Editing a minibinder against a YybH family protein

The target was a YybH family protein from Micrococcaceae: MDSFLNDGPGLVLGAYSATVDGKNLTDYTGLYAPDVHVYDAWGKFEYVGAEAWQAMAADWYGSLGTETVRLDFADVRVLAGEKVAMISTAATSTAFSADRGKLRSLTNRMTMGLELRGSRWLIVHEHSSLPIDMETGQGVFRS

The starting binder had 72 residues: SEERERRWRVANLAKELAAERGLGPLMYKLDPQDDGSFYLYIFFESGVKTVHILKDNTPAEARAIVERVLSQ

Computed backbone of the complex, before any changes:
């Protein structure tokens, strides 16, 4: 039986959402290989290396102030070999106020490339995207 | 750091002003630059508004810039 969602590379999604929810910068960064490459959906073309990506995450968590973010993964697909894996999903981010009111929500597409290094599965590539509206040229936001 | 905290204050100011004006942004993104300036991108379903804060902008100048951008 292949249960990668419950162990192996699939456990990374649970850790991802938990570290985001807790705004735990060290644990979040620990999900990534030191040499990770990221194509983020938001502005900057790419991030090269865990230090650059950690700097982005630090700004993100700091800019939240007292807000929290819940990250929910839908349509999860895992393609795993012995030492490499790919995970794709529709990721929905929902921001909440300190008193638990929903503030905003958006869904984007996320694909992760993972590699088993030692005993740990690490993200070596992350790609987040939105489709482009063919009439307007703008990103399409779905939730 | 002082640079990070400054950016965070501007982002939180933008959130407060957007809420007061009944605006509904979907996402905020900070992008610090090597020259000490930074961008704050505010994403709406209809498009993006861009705030650019220079290294030497005072807090009052930064507030005025955010207010102008949100009024566009």

Every structure here was predicted, and every verdict on binding came from computed assessments of those structures, not from measurement.

1. The first mutant changed binder Arg4 to Tyr, Leu26 to Met, Leu30 to Phe and Phe44 to Arg. Leu26 had packed against target Phe141, while the others only grazed the target. Binding was predicted to diminish sharply, so the starting design remained the parent. No reliable pose emerged, and no single edit could be blamed.

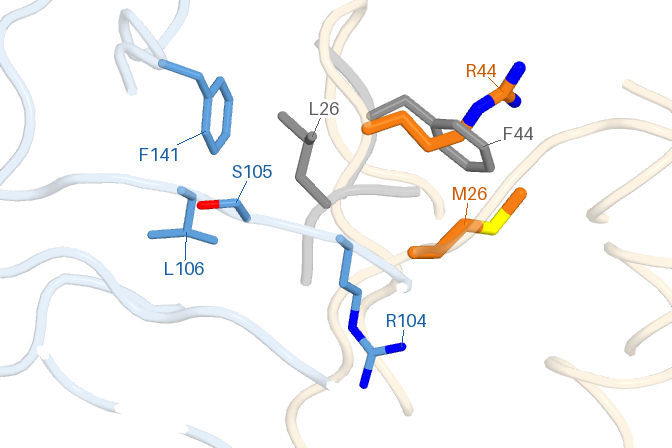
Leu26 to Met and Phe44 to Arg, overlaid on the parent's pose near target Leu106 and Phe141, with old side chains gray, new ones orange and target residues blue. Throughout, dashed lines are the polar contacts of just the one model drawn; some don't hold up in repeat predictions, and the text doesn't count them.

2. Next came Lys15 to Arg, Tyr28 to His and Leu30 to Tyr. Lys15 had formed a salt bridge with target Glu67 and a hydrogen bond to the Ser63 backbone. Tyr28 had rested on target Arg104, and Leu30 had brushed target Asp59 and Ser63. The edits were predicted to diminish binding. The model could not place this mutant with confidence, leaving the cause open.

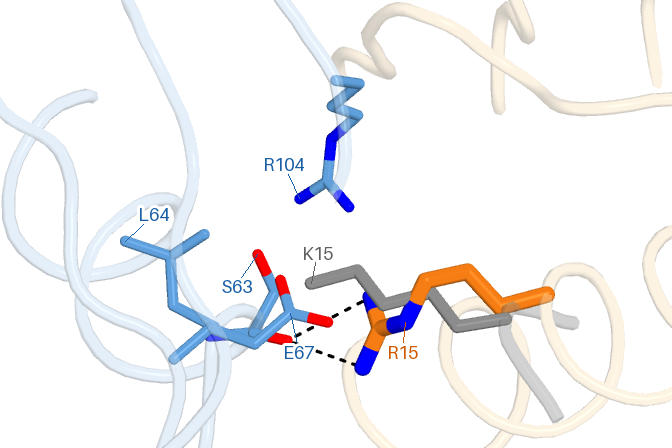
Lys15 to Arg, with target Ser63, Glu67 and Arg104.

3. This mutant paired Trp8 to Asn with Lys15 to Thr, both in the binder's first helix. Trp8 had hydrogen-bonded to target Asp59 and covered Gly62 and Ser63, while Lys15 had held target Ser63 and Glu67. The prediction was for greatly diminished binding. Without a dependable pose, the effects of the two edits could not be separated.

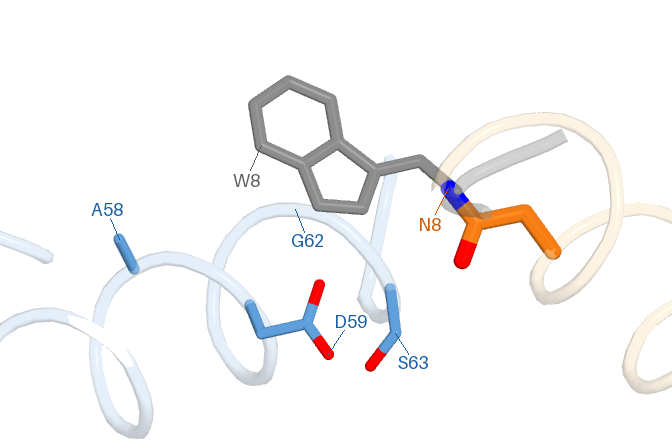
Trp8 to Asn, with target Asp59, Gly62 and Ser63.

4. Here the edits were Trp8 to Ala and Asn12 to Gln. Trp8 had lain across the target helix, and Asn12 had just reached target Ser63. Together they were predicted to boost binding, and this mutant became the parent. Ala8 packed on target Gly62, and Gln12 still only grazed Ser63. Binder Arg4 now lay against target Ala58 and Asp59, forming a salt bridge with the latter. Perhaps removing the bulky ring let the helices settle together.

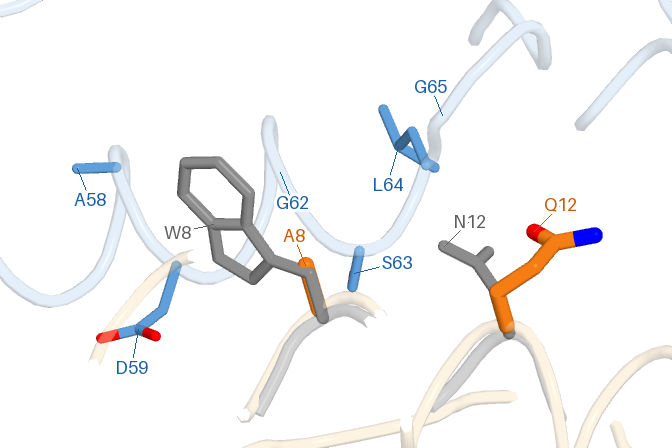
Trp8 to Ala and Asn12 to Gln, with target Asp59, Gly62 and Ser63.

5. We move to Phe43 to Met, Glu45 to Arg and Gly47 to Asn. Phe43 had packed on target Trp42, and the other two had skimmed the target loop around Gln138. Predicted binding diminished. Met43 still met Trp42, but binder Lys29 lost its packing on target Met56. A flexible chain may have suited the flat tryptophan less well than a ring, though the other edits could also have mattered.

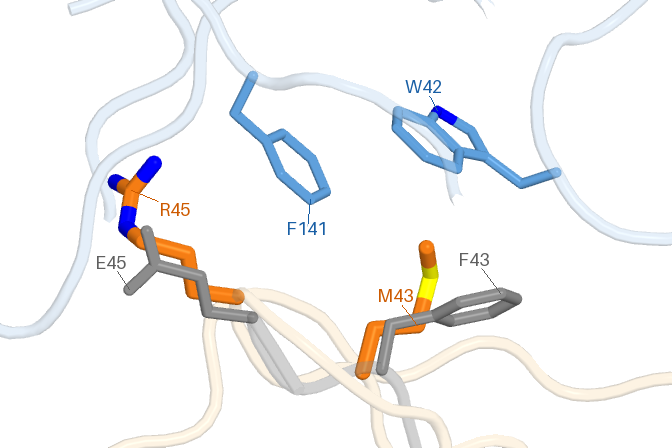
Phe43 to Met and Glu45 to Arg, with target Trp42 and Phe141.

6. The next set was Ala8 to Gly, Met27 to Phe and Tyr28 to Leu. These residues had touched, respectively, target Gly62, the Trp42 and Leu106 pair, and Arg104. A boost in binding was predicted, and all three edits were carried forward. Phe27 kept the methionine's partners, Leu28 made no lasting contact, and Gly8 only skimmed Gly62. Binder Gln12 gained a hydrogen bond to the target Gly62 backbone, while Arg4 lost its salt bridge. A rigid ring plausibly filled the hydrophobic patch better, although that edit was not isolated.

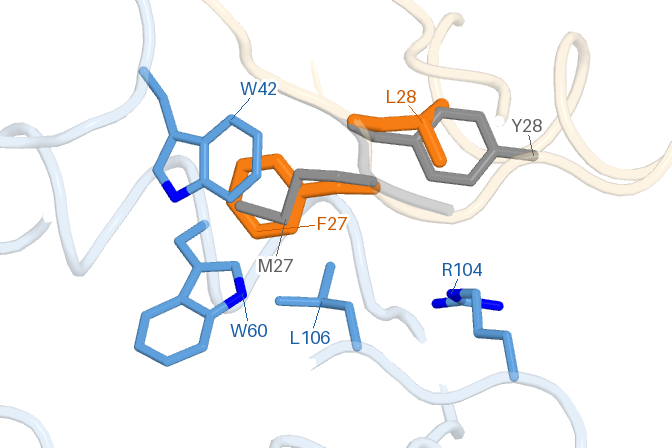
Met27 to Phe and Tyr28 to Leu, with target Trp42, Arg104 and Leu106.

7. Phe27 to Val was then combined with Gly47 to Asn. Phe27 had spanned target Trp42 and Leu106, and Gly47 had brushed target Gln138. This pair was predicted to diminish binding. Val27 reached Trp42 but not Leu106, and binder Gln12 and Lys29 lost their hydrogen bonds to the target backbone. Valine was probably too short, but Asn47, shared with mutant 5, was also a suspect.

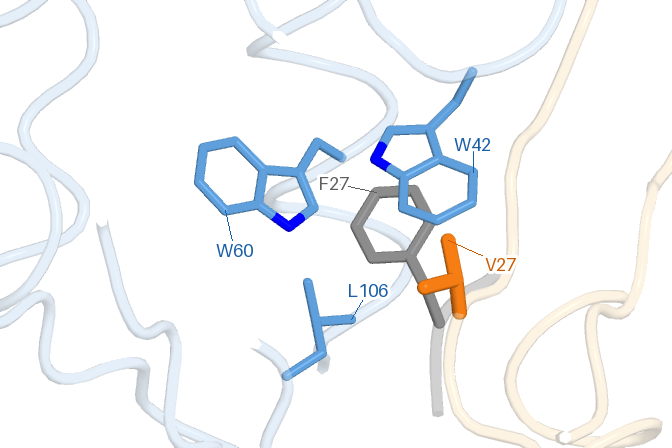
Phe27 to Val, with target Trp42, Trp60 and Leu106.

8. This mutant carried Gln12 to Leu, Pro25 to Trp, Lys29 to Val and Phe44 to Leu. Lys29 had lain along target Trp42, bonding to its backbone and to Tyr47, and pairing with Asp40. Gln12 had bonded to target Gly62, and the others had made glancing contacts. Computed binding diminished steeply, and no trustworthy pose was found. Hydrophobic side chains could not supply the polar bonds of Lys29 and Gln12, which may explain the drop.

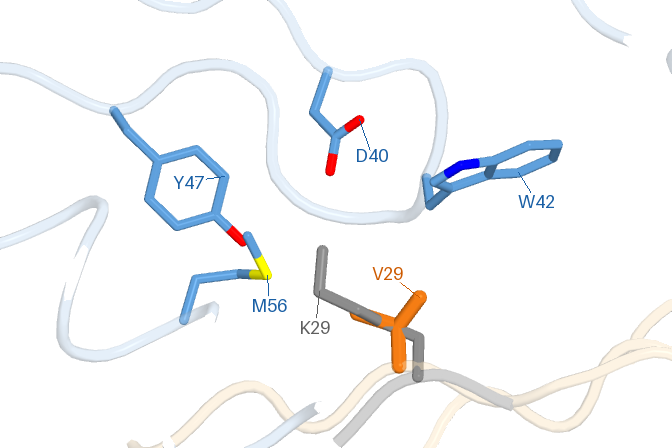
Lys29 to Val, with target Asp40, Trp42, Tyr47 and Met56.

9. Then came Ala11 to Glu and Leu30 to Pro. Ala11 had sat against target Ser63, and Leu30 against target Asp59. The model predicted severely diminished binding and gave no firm pose. Glutamate may have crowded a tight spot near an acidic residue, and proline, lacking a backbone NH, may have disrupted the binder's first strand.

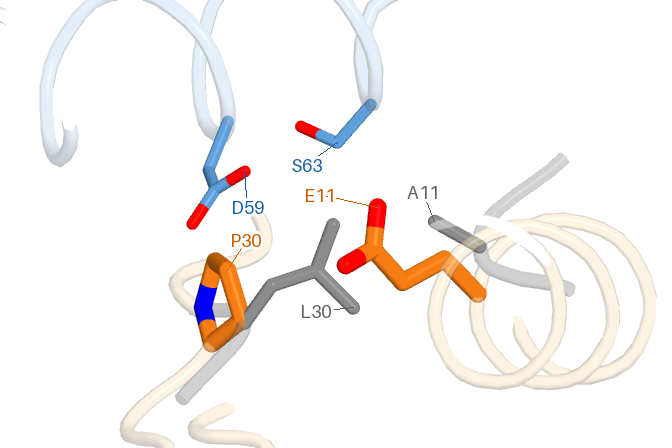
Ala11 to Glu and Leu30 to Pro, with target Asp59 and Ser63.

10. The edits here were Phe27 to Asn, Leu30 to Tyr and Phe44 to Arg. Phe27 had covered target Trp42 and Leu106, Leu30 had met target Asp59, and Phe44 had grazed target Phe141. They were predicted to diminish binding greatly. The binder took a different pose, with Asn27 against target Asn6 and neither Tyr30 nor Arg44 in steady contact. A small polar residue presumably offered the hydrophobic patch little.

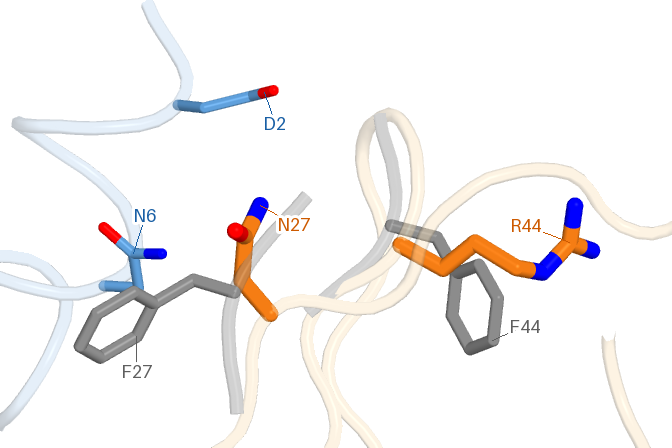
Phe27 to Asn and Phe44 to Arg, with the old binder overlaid on the new pose near target Asp2 and Asn6.

11. Now consider Gly8 to Ala, Lys15 to Ala, Glu16 to Arg and Tyr41 to Arg. Gly8 had skimmed target Gly62. Lys15 had engaged target Ser63 and Glu67, but close to the like charge of Arg104. The other two had no stable contacts. This combination was predicted to boost binding and became the parent. Ala8 packed on Gly62, while the other new residues stayed clear of the target. Binder Arg4 regained its salt bridge and Gln12 added packing on Ser63, though Lys29 lost its backbone bond. Alanine may have steadied the helix, and removing Lys15 may have eased repulsion. Its salt bridge was evidently dispensable.

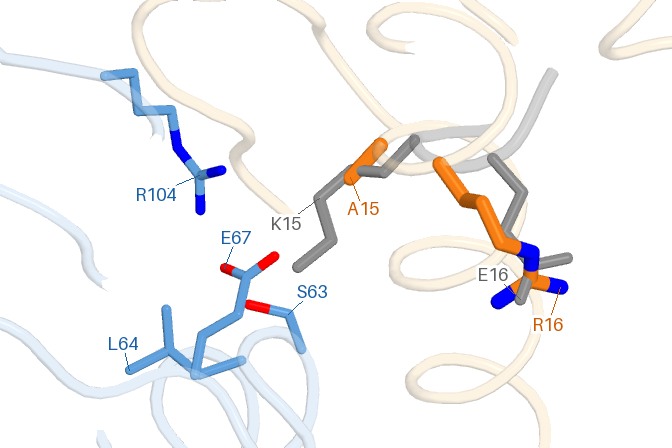
Lys15 to Ala and Glu16 to Arg, with target Ser63, Glu67 and Arg104.

12. Phe43 to Tyr came with Lys55 to Pro. Phe43 had leaned on target Trp42, whereas Lys55, in a loop, had no regular partner. Predicted binding was essentially unchanged, and the parent was retained. Tyr43 made the same contact, suggesting that the ring mattered and the hydroxyl added little.

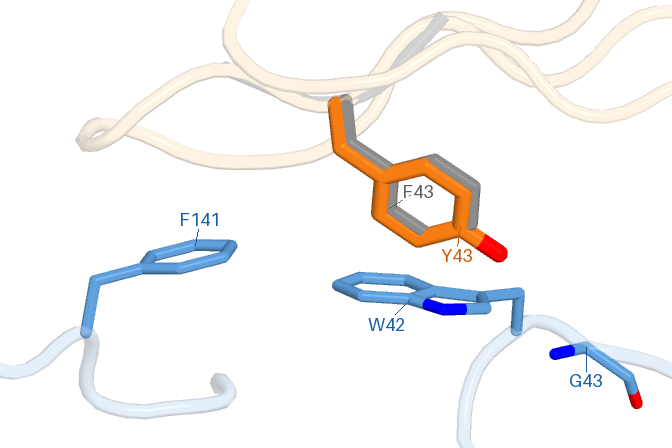
Phe43 to Tyr, with target Trp42 and Phe141.

13. This mutant combined Leu23 to Gln, Phe27 to Ile, Lys55 to Pro and Leu70 to Val. Only Phe27 had consistently touched the target, at Trp42 and Leu106. Binding was expected to diminish sharply. Ile27 kept both partners, yet binder Lys29 lost its hold on target Tyr47 and Met56. The contacts hardly explained so large a drop, and replacing the leucines may have unsettled the binder's own fold.

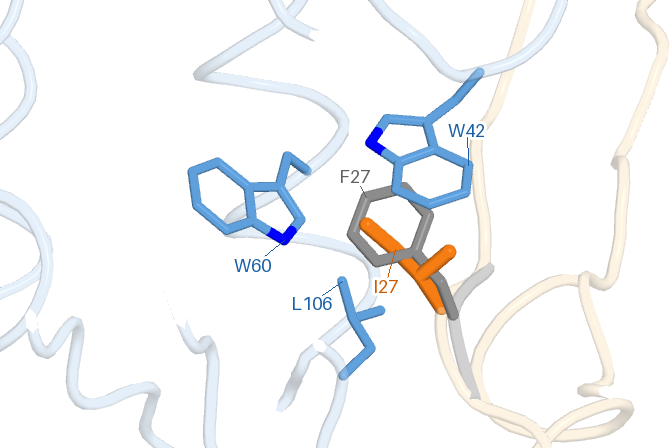
Phe27 to Ile, with target Trp42, Trp60 and Leu106.

14. Next were Gln12 to Ser, Lys29 to Tyr and Phe43 to Glu. Gln12 had lain along target Gly62, Ser63 and Gly65. Lys29 and Phe43 had both packed on target Trp42, with Lys29 also reaching Asp40, Tyr47 and Met56. The prediction was a steep loss of binding, with no convincing pose. Removing the charge facing Asp40 while putting an acid beside Trp42 probably suited neither.

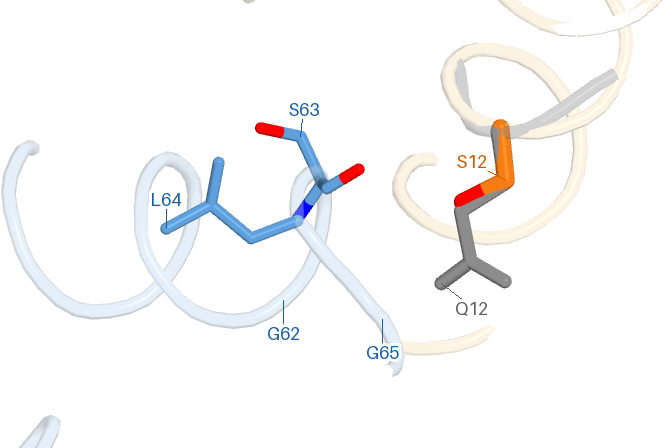
Gln12 to Ser, overlaid on the parent's pose near target Gly62, Ser63 and Gly65.

15. Here we had Ala11 to Phe, Gln12 to Tyr, Phe27 to Tyr and Phe43 to Ser. The first two had nestled against target Ser63, and both phenylalanines against target Trp42. These edits were predicted to diminish binding heavily. The pose was uncertain, but large rings may have crowded the helix contact, while serine left Trp42 less covered.

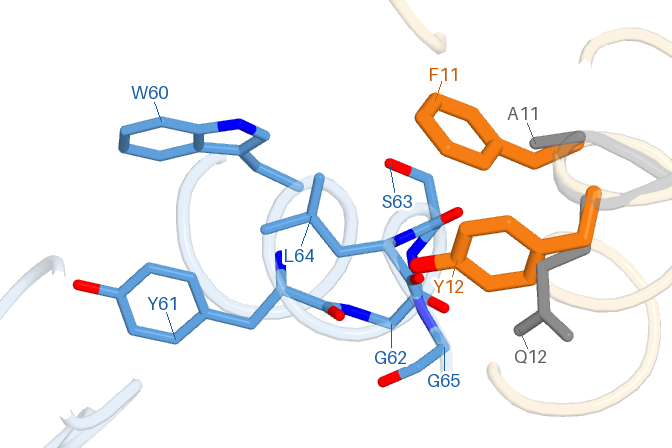
Gln12 to Tyr and Ala11 to Phe, overlaid on the parent's pose near target Gly62, Ser63 and Gly65.

16. This mutant had Ala11 to Ser, Lys29 to Tyr and Phe44 to Met. Ala11 had touched target Ser63, Phe44 had grazed target Phe141, and Lys29 had linked target Asp40, Trp42, Tyr47 and Met56. Modelled binding diminished greatly. Ser11 and Met44 kept their contacts, and binder Phe27 added target Trp60. Tyr29 held Trp42 and Tyr47 but lost Met56 and the Asp40 salt bridge, so the missing charge was a likely cause.

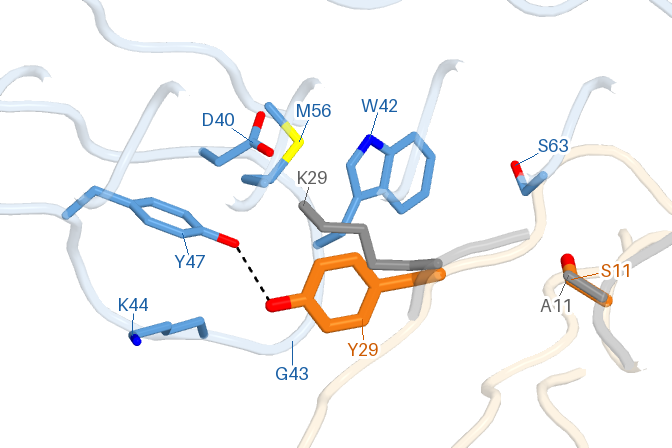
Lys29 to Tyr and Ala11 to Ser, with target Asp40, Trp42, Tyr47 and Ser63.

17. Arg7 to Met was joined by Phe43 to Tyr and Leu54 to Ala. Arg7 had formed a salt bridge with target Asp59, Phe43 had rested on target Trp42, and Leu54 had no steady partner. Much diminished binding was predicted, without a credible pose. Since mutant 12 had tolerated Tyr43, suspicion fell on the lost salt bridge or on Leu54's role within the binder.

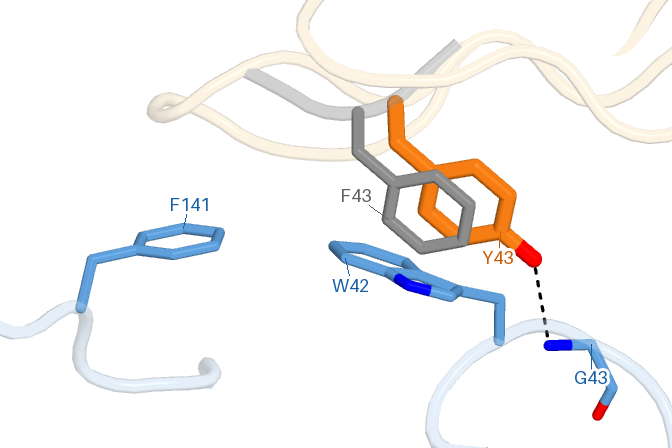
Phe43 to Tyr, with target Trp42 and Phe141.

The best design was mutant 11, predicted to bind far better than the start, with a confidently modelled interface: SEERERRARVAQLAARLAAERGLGPLFLKLDPQDDGSFYLRIFFESGVKTVHILKDNTPAEARAIVERVLSQ

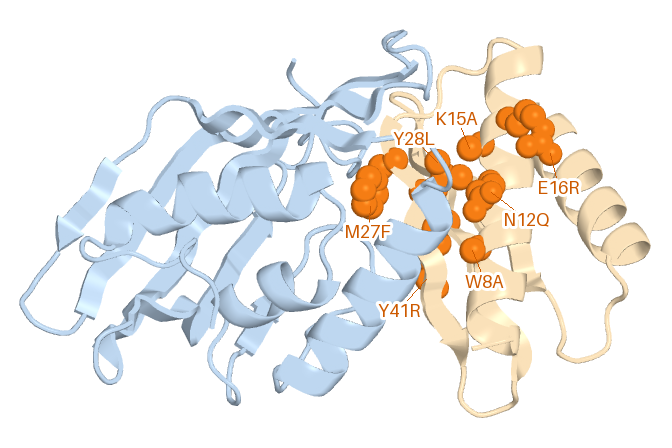
The final complex, with the target pale blue, the binder pale orange and side chains that differ from the start as orange spheres.

So what did this target want? Along its helix, the predictions favored positive charges at binder positions 4 and 7 facing target Asp59, with Leu30 packed alongside. They favored small residues at binder positions 8 and 11, and Gln12 bonding to the target Gly62 backbone. Around target Trp42 they favored a large hydrophobic residue, notably Phe, at binder position 27, an aromatic ring at 43, and Lys29, whose chain packed while its charged tip met target Asp40 and Tyr47. Binder Leu26 on target Phe141 and the Ser46 backbone bond to target Gln138 completed the interface.

The predictions argued against bulk at binder positions 11 and 12, short or polar residues at 27, proline at 30, and losing the charge at 7 or 29. Because the edits always came in groups, each of these preferences remained an inference.